The starting design was an 88-residue minibinder that laid two helices across the addiction module toxin RelE from Chloroflexota.

Target sequence: MHVIARPTIISYIQQYPETKQQLLAWLTEAEHARWTCPQDITNRYRSADFPTDHHVIFDIKGTKYRLVVRIRYADLSSQGTIFIRWFGPHKEYDLLNVENL

Starting design: NPRIRELRRQIRRVKHKLEAVALHDDDVEAGFNRLIEKAGGEERARLQREQQASLQRIWAHAIRLMDEGDELDRQLRQAEAEAAALSQ

Computed backbone of the complex, before any changes:
């Protein structure tokens, strides 16, 4: 997948240092992945959530943190695209309107 | 169905544009990082502000393309449903 707004991962790690290993592992995995549908994601990230057809939520550090992305899935003609939209504690995620991200 | 075929063509075009935007995002970030590494003081701070401004314009473009793609997906689903209804 092509990942847009990758520099925000560094900012999130600075804000939440305990997430560094798992956020960097997620970024490496996403950059090398070719996700064509939600099942391709849940094969690797079982707890991933799909609140809309165009958003994916990843759990980081168990259920302590959530990563919100927008996605255009890969197909035969494209590698697909992920746009990093938000990262933070689960309690702050509960206050979001994900559809606006 | 000509409408379905056209919508699929437009969706493919949005996907290719998003790939180009993602590559541009990477290139702009990396280009500024090389300049920032060699700079200090006020020049470094200026370059960091310029990098952020440039990336935010690219991210705004990416948001518009994703919104366009999402709307085309909605229109495609509707056109497919209409075509399926007519085959009854």
């Amino acid at each position: 997948m092509h990942v847009i707004a990758r520099p925000t991962i560094i900012s999130y790690i600075q804000q939440y240092p305990e997430t560094k290993q798992q956020l960097l592992a997620w970024l490496t995995e996403a950059e090398h992945a070719r996700w064509t549908c939600p099942q391709d994601i849940t094969n690797r990230y079982r707890s991933a959530d799909f609140p809309t057809d165009h958003h994916v939520i990843f759990d980081i550090k168990g259920t302590k943190y959530r990563l919100v992305v927008r996605i255009r899935y890969a197909d035969l003609s494209s590698q697909g695209t992920i746009f990093i939209r938000w990262f933070g504690p689960h309690k702050e995620y509960d206050l979001l309107n994900v559809e606006n991200l | 169905n000509p409408r379905i075929r056209e919508l699929r063509r437009q969706i493919r075009r949005v996907k290719h544009k998003l790939e180009a935007v993602a590559l541009h995002d990477d290139d702009v970030e990396a280009g500024f990082n090389r300049l920032i590494e060699k700079a200090g003081g006020e020049e470094r701070a200026r370059l960091q502000r310029e990098q952020q401004a440039s990336l935010q314009r690219i991210w705004a473009h990416a948001i518009r393309l994703m919104d366009e793609g999402d709307e085309l997906d909605r229109q495609l689903r509707q056109a497919e449903a209409e075509a399926a209804a007519l085959s009854q």

Every structure and binding outcome here came from computation, and none was measured. The binder's helix 1 ran from the target's D75–Q79 loop past its N-terminal strand to P7. Helix 2 set W59, A62, I63 and M66 against the target surface around F83, then presented D67, D70 and D73 to the target's R70, R72 and H54.

## Mutant 1: E29D

Shortening E29 to aspartate, in helix 1, gave a better predicted binder, which became the current lead. Both acids rested against the target's P7, so any benefit may have been indirect. The binder's L18 and V21 gained contact with the target's I4, while A22 lost it and E19 gave up a backbone hydrogen bond to the target's Q79.

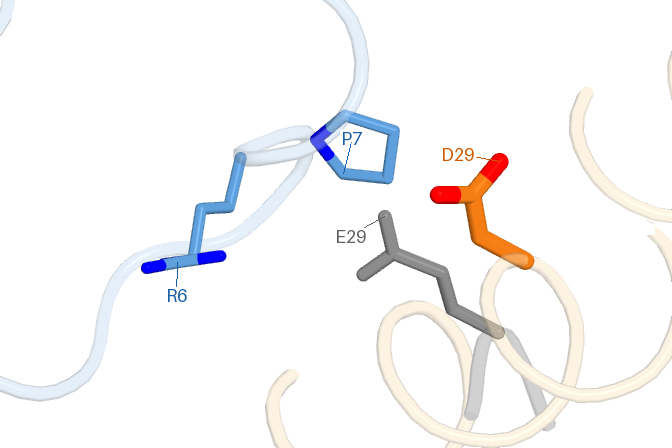
E29D beside the target's R6 and P7, with the old side chain in gray, the new one in orange and target residues in blue. Dashes in these pictures mark polar contacts in a single prediction; the text counts only contacts that most of the models share.

## Mutant 2: L55F

With L55F in helix 2, the mutant was about as good a predicted binder as the current lead, which stayed. The leucine had made no consistent contact in that lead. Phenylalanine reached the target's P7, but the binder's L18 slipped off the target's I4, perhaps cancelling the gain.

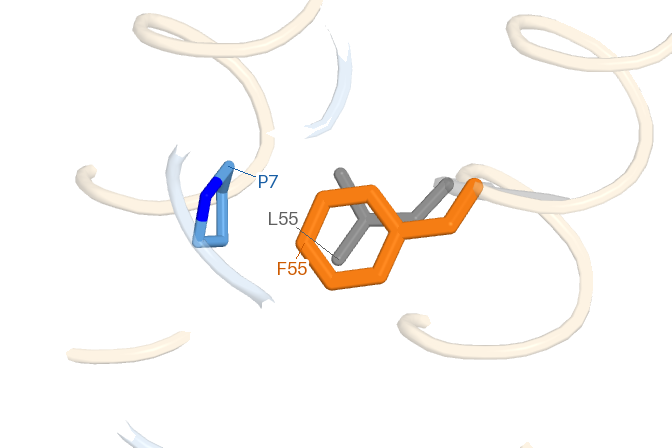
L55F next to the target's P7.

## Mutant 3: W59F

W59F, also in helix 2, made a far poorer predicted binder. Tryptophan had covered the target's A5, T8 and F83; the smaller ring lost T8 and touched I4. The binder's L18 and V21 left that isoleucine, and D25 lost its hydrogen bond to the target's A5 backbone. The large indole probably helped seat both helices.

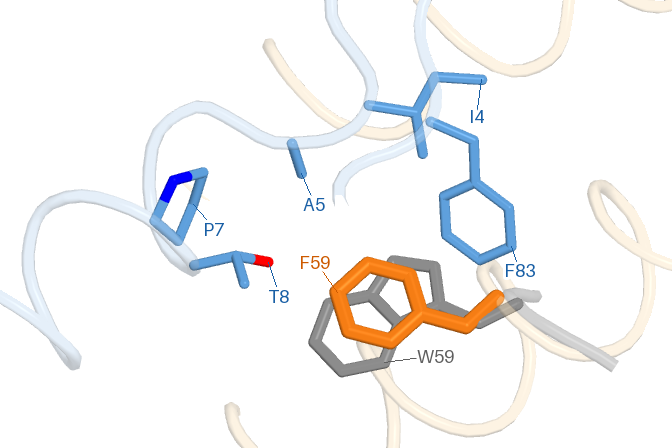
W59F among the target's I4, A5, P7, T8 and F83.

## Mutant 4: L18F

A far poorer predicted binder came from L18F in helix 1. Phenylalanine met the target's I4 and T81 just as leucine had, but the binder's V21 and A62 came off I4, and E19 left the target's H2. The ring may have been too bulky to let its neighbors settle.

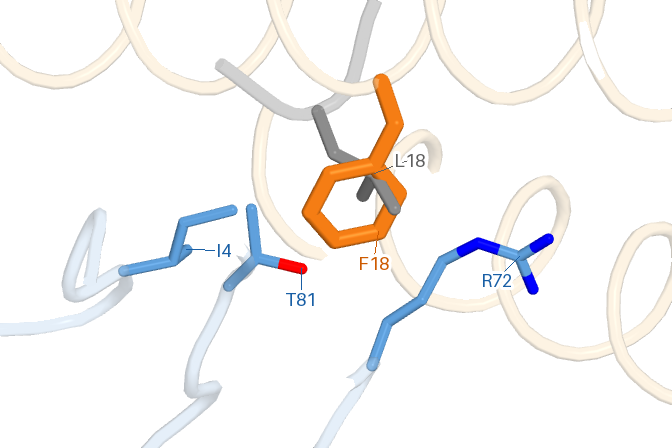
L18F with the target's I4, R72 and T81.

## Mutant 5: A22V and I63V

Swapping in valine on each helix, A22V and I63V, produced a poorer predicted binder. V22 added the target's I4 to alanine's contact with H2, while the binder's L18 and V21 lost I4. V63 kept the target's F83 but no longer reached R85. Crowding at position 22 was plausible, though the two swaps could not be separated.

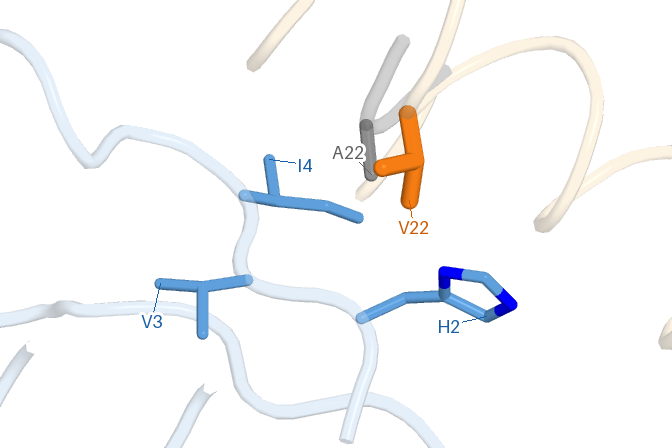
A22V facing the target's H2, V3 and I4.

## Mutant 6: A62S

The A62S mutant, in helix 2, was a poorer predicted binder. Serine sat where alanine had, against the target's I4 and F83, and the binder's L18 and V21 lost their hold on I4. A hydroxyl was probably unwelcome between such nonpolar side chains.

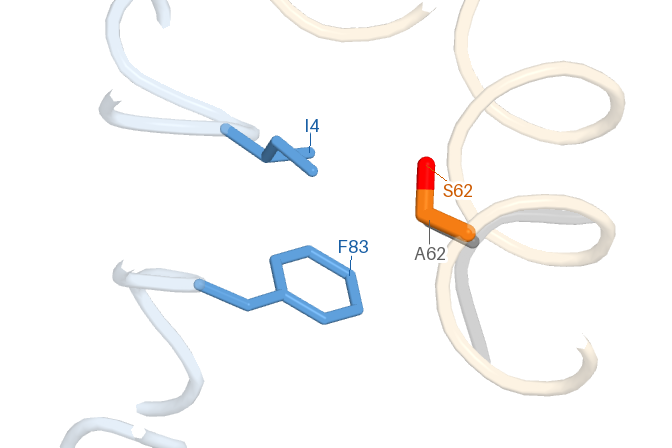
A62S against the target's I4 and F83.

## Mutant 7: G69D

Giving helix 2 another acid through G69D resulted in a poorer predicted binder. Glycine's backbone had hydrogen-bonded to the target's R72. Aspartate formed a salt bridge to it instead, but the binder's D70 lost its own bridge and M66 its contact with that arginine. The new acid seemed to compete for an already well-paired partner.

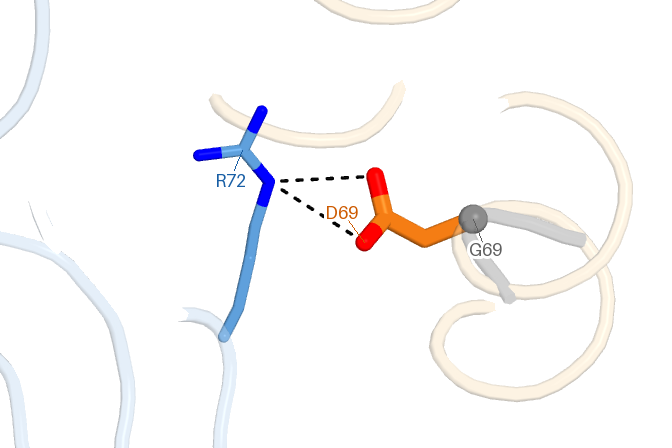
G69D beside the target's R72.

## Mutant 8: I63T and R77H

Together, I63T and R77H in helix 2 yielded a better predicted binder and were carried forward. Isoleucine had leaned on the target's F83 and R85, whereas threonine only grazed these and R70. The binder's R77 had just brushed the target's D53, and histidine found no regular partner. These contacts did not explain the gain or show which swap supplied it.

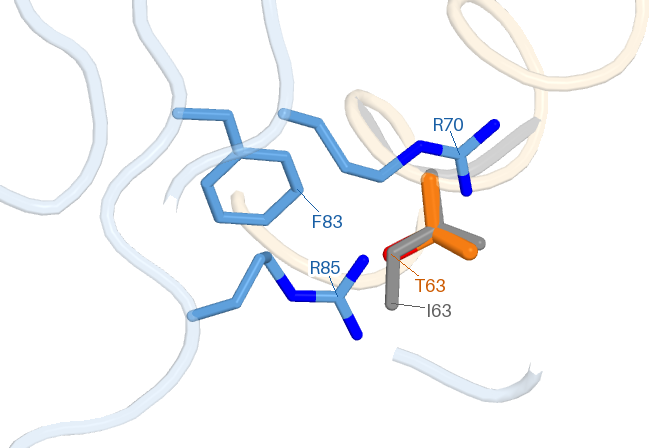
I63T near the target's R70, F83 and R85.

## Mutant 9: L18A

Trimming helix 1 with L18A left a far poorer predicted binder. In the current lead, leucine touched the target's R72 and T81; alanine reached only T81. With phenylalanine also disfavored, this position appeared to need a medium-sized side chain that filled the space without crowding it.

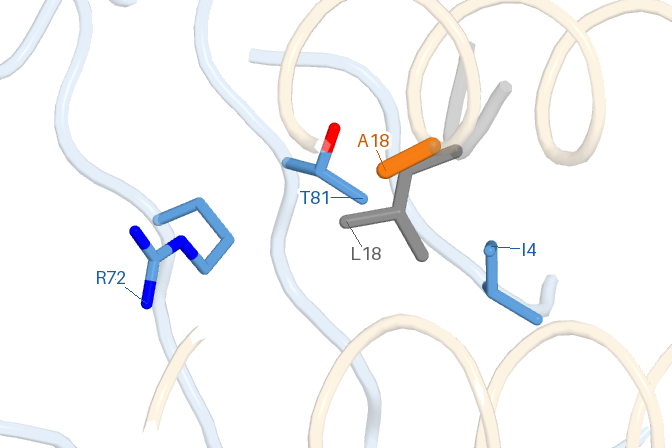
L18A with the target's I4, R72 and T81.

## Mutant 10: W59F and D73E

Combining W59F with D73E in helix 2 gave a far poorer predicted binder, one that could not be placed reliably on the target. Tryptophan had spanned the target's A5, P7, T8 and F83, and aspartate had met H54 and R72. W59F had been costly alone, so the effect of the longer acid remained unknown.

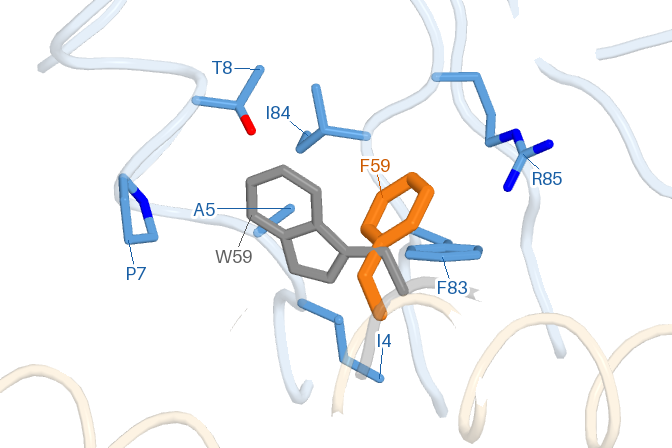
W59F with target residues including A5, P7, T8 and F83.

## Mutant 11: W59Y and D70H

The helix 2 pair W59Y and D70H was a far poorer predicted binder than the current lead. Tyrosine hydrogen-bonded to the target's T8 but lost P7, and the binder's D25 again let go of the target's A5 backbone. Histidine still touched the target's H54, without aspartate's hydrogen bond to it or salt bridges to R70 and R72. Either the smaller ring or the missing charge could have been responsible.

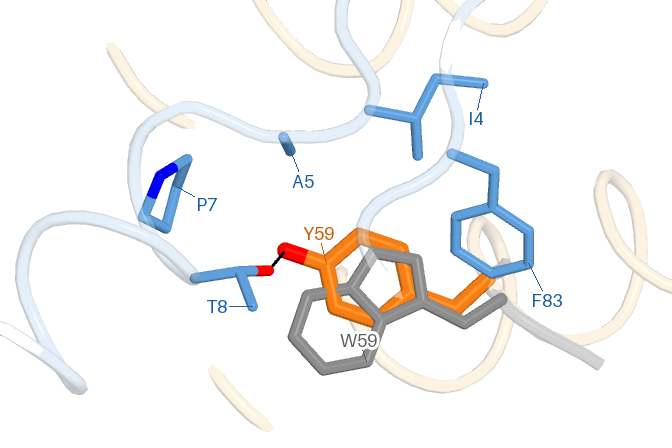
W59Y among the target's I4, A5, P7, T8 and F83.

## Mutant 12: L18A and A22R

Helix 1 carrying both L18A and A22R made for a far poorer predicted binder, with no trustworthy binding position. Leucine had contacted the target's R72 and T81, and alanine had skimmed H2, V3 and I4. Arginine might have been too long to lie against that strand, but L18A was already damaging by itself.

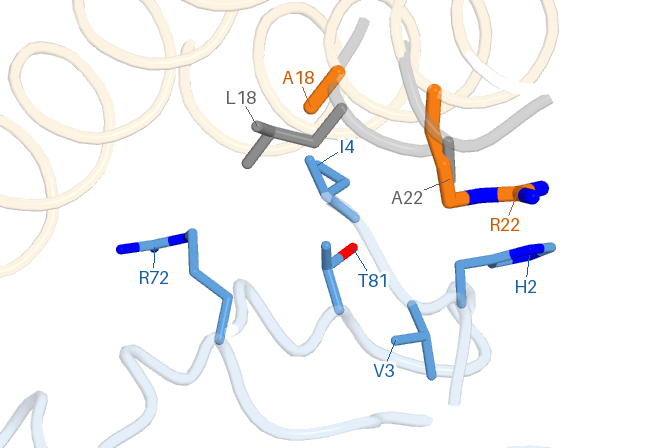
A22R and L18A, laid onto the earlier design's pose, with the target's H2, V3, I4, R72 and T81.

## Mutant 13: R12K and L55I

R12K in helix 1 and L55I in helix 2, both conservative swaps, produced a far poorer predicted binder. Lysine grazed the target's S77 as arginine had, and isoleucine kept P7. However, the binder's W59 moved from the target's A5 and T8 toward I84 and R85, and D25 lost its bond to A5. The β-branched isoleucine may have displaced the tryptophan a helical turn away, although neither swap was tested alone.

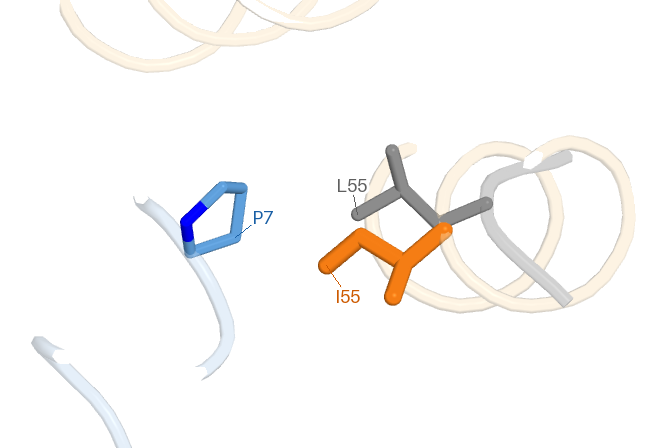
L55I next to the target's P7.

## Mutant 14: M66E

With M66E in helix 2, the design became a far poorer predicted binder and its placement was uncertain. Methionine had lain across the target's R72, T81 and F83. Despite the nearby arginines, this spot probably needed nonpolar cover, and burying a carboxylate there would be expensive.

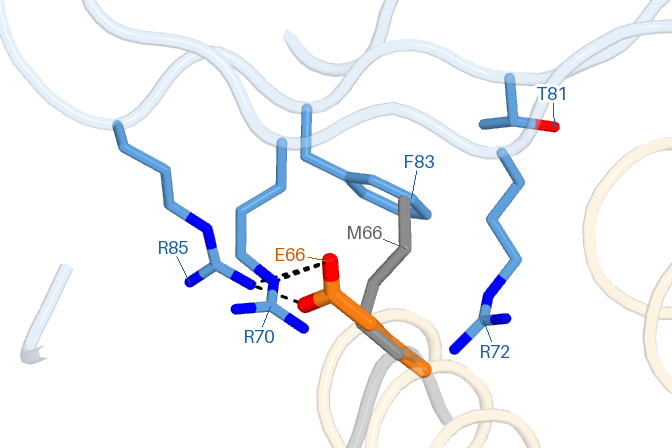
M66E with the target's R70, R72, T81, F83 and R85.

## Mutant 15: D67S

One residue further along, D67S gave a poorer predicted binder. Aspartate had formed a salt bridge with the target's R70, which serine hardly reached. No other contact changed, so the lost charge pair was the likeliest cause.

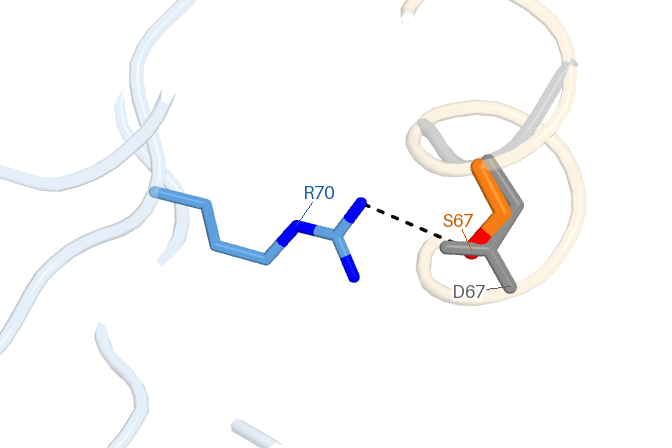
D67S beside the target's R70.

## Mutant 16: D25E and M66F

A better predicted binder emerged from D25E in helix 1 with M66F in helix 2, and it became the current lead. Glutamate kept the hydrogen bond to the target's A5 backbone and added contact with I4 and P7. Phenylalanine retained the target's R72, T81 and F83 while extending to R70 and I71. The binder's K15, H16 and E19 also gained hydrogen bonds to the target's backbone at Y73, S77 and Q79, respectively. Fuller coverage plausibly helped, though neither swap could be credited alone.

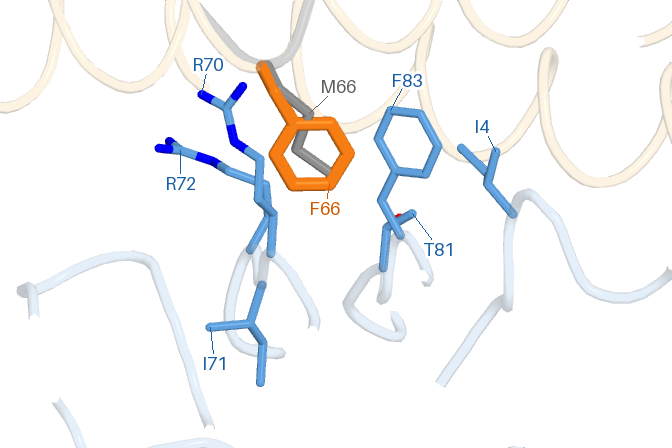
M66F among the target's I4, R70, I71, R72, T81 and F83.

## Mutant 17: F66W

Enlarging that ring with F66W made a poorer predicted binder. Tryptophan kept phenylalanine's partners and added the target's I82, but the binder's K15, L18 and A22 lost their contacts with the target's Y73, T81 and I4, respectively. The extra bulk seemed to loosen helix 1.

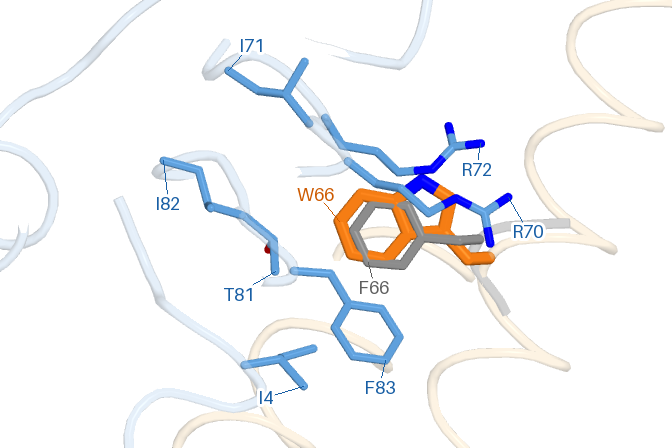
F66W with target residues including R70, R72, T81, I82 and F83.

## Mutant 18: A22E and D70H

The mutant bearing A22E in helix 1 and D70H in helix 2 was a far poorer predicted binder, and no dependable arrangement on the target emerged. Alanine had fitted against the target's H2 and I4, while aspartate had engaged H54, R70 and R72. Adding charge beside a nonpolar residue and removing it beside arginines could each have hurt.

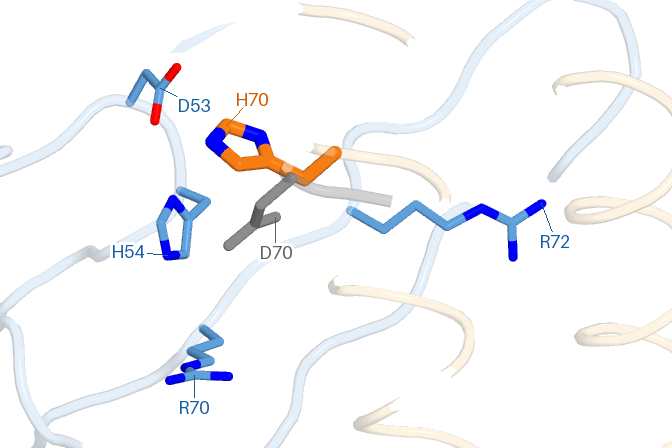
D70H near the target's D53, H54, R70 and R72.

## Mutant 19: E19L and W59M

Pairing E19L in helix 1 with W59M in helix 2 led to a poorer predicted binder. Leucine kept the target's H2 but lost glutamate's contact with S78 and hydrogen bond to the Q79 backbone; the binder's K15 and H16 lost their backbone partners too. Methionine held the target's F83 without reaching A5 or T8. Both regions appeared to suffer, in unknown proportions.

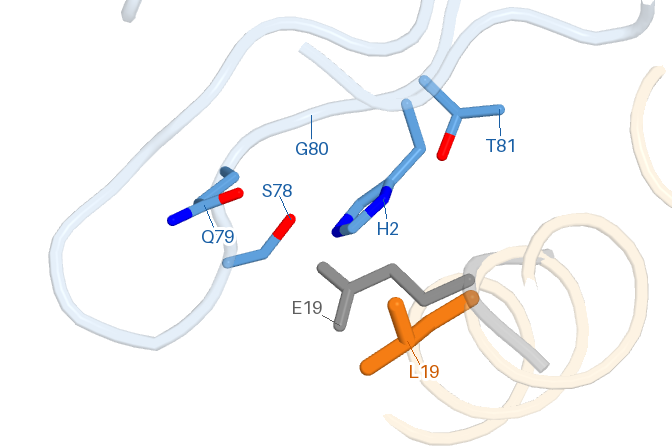
E19L with the target's H2, S78, Q79, G80 and T81.

## The final design

The best design overall was mutant 16, carrying D25E, E29D, I63T, M66F and R77H. It was a far better predicted binder than the start, with a confidently modelled interface.

Final design: NPRIRELRRQIRRVKHKLEAVALHEDDVDAGFNRLIEKAGGEERARLQREQQASLQRIWAHATRLFDEGDELDRQLHQAEAEAAALSQ

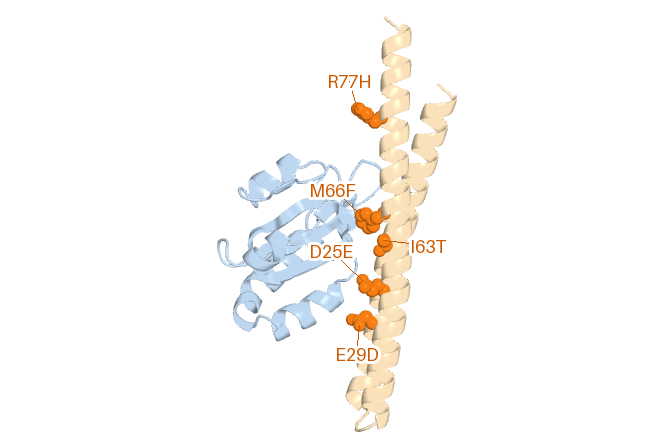
The whole final complex, with the target in pale blue, the binder in pale orange and the side chains that differ from the start as orange spheres.

The predictions favored a closely fitted nonpolar center on the binder: tryptophan at 59 over the target's A5, T8 and F83, leucine at 18 against T81, and alanine at 62 against I4 and F83. Phenylalanine at 66, adopted together with glutamate at 25, covered the target's R70–R72 strand and F83. Alanine at 22 was also preferred, though it was only ever changed alongside other positions.

Around this center, they favored aspartate at 67 for the target's R70, with glycine at 69 leaving room for the binder's D70 and D73 to pair with R72. The best design also kept the shorter acid at 29, and polar residues at 15, 16, 19 and 25 that bonded to the target's backbone. The predictions argued against smaller residues at 59, alanine or phenylalanine at 18, a hydroxyl at 62, an acid or tryptophan at 66, and an extra acid at 69. An added contact tended not to pay when neighboring residues lost theirs.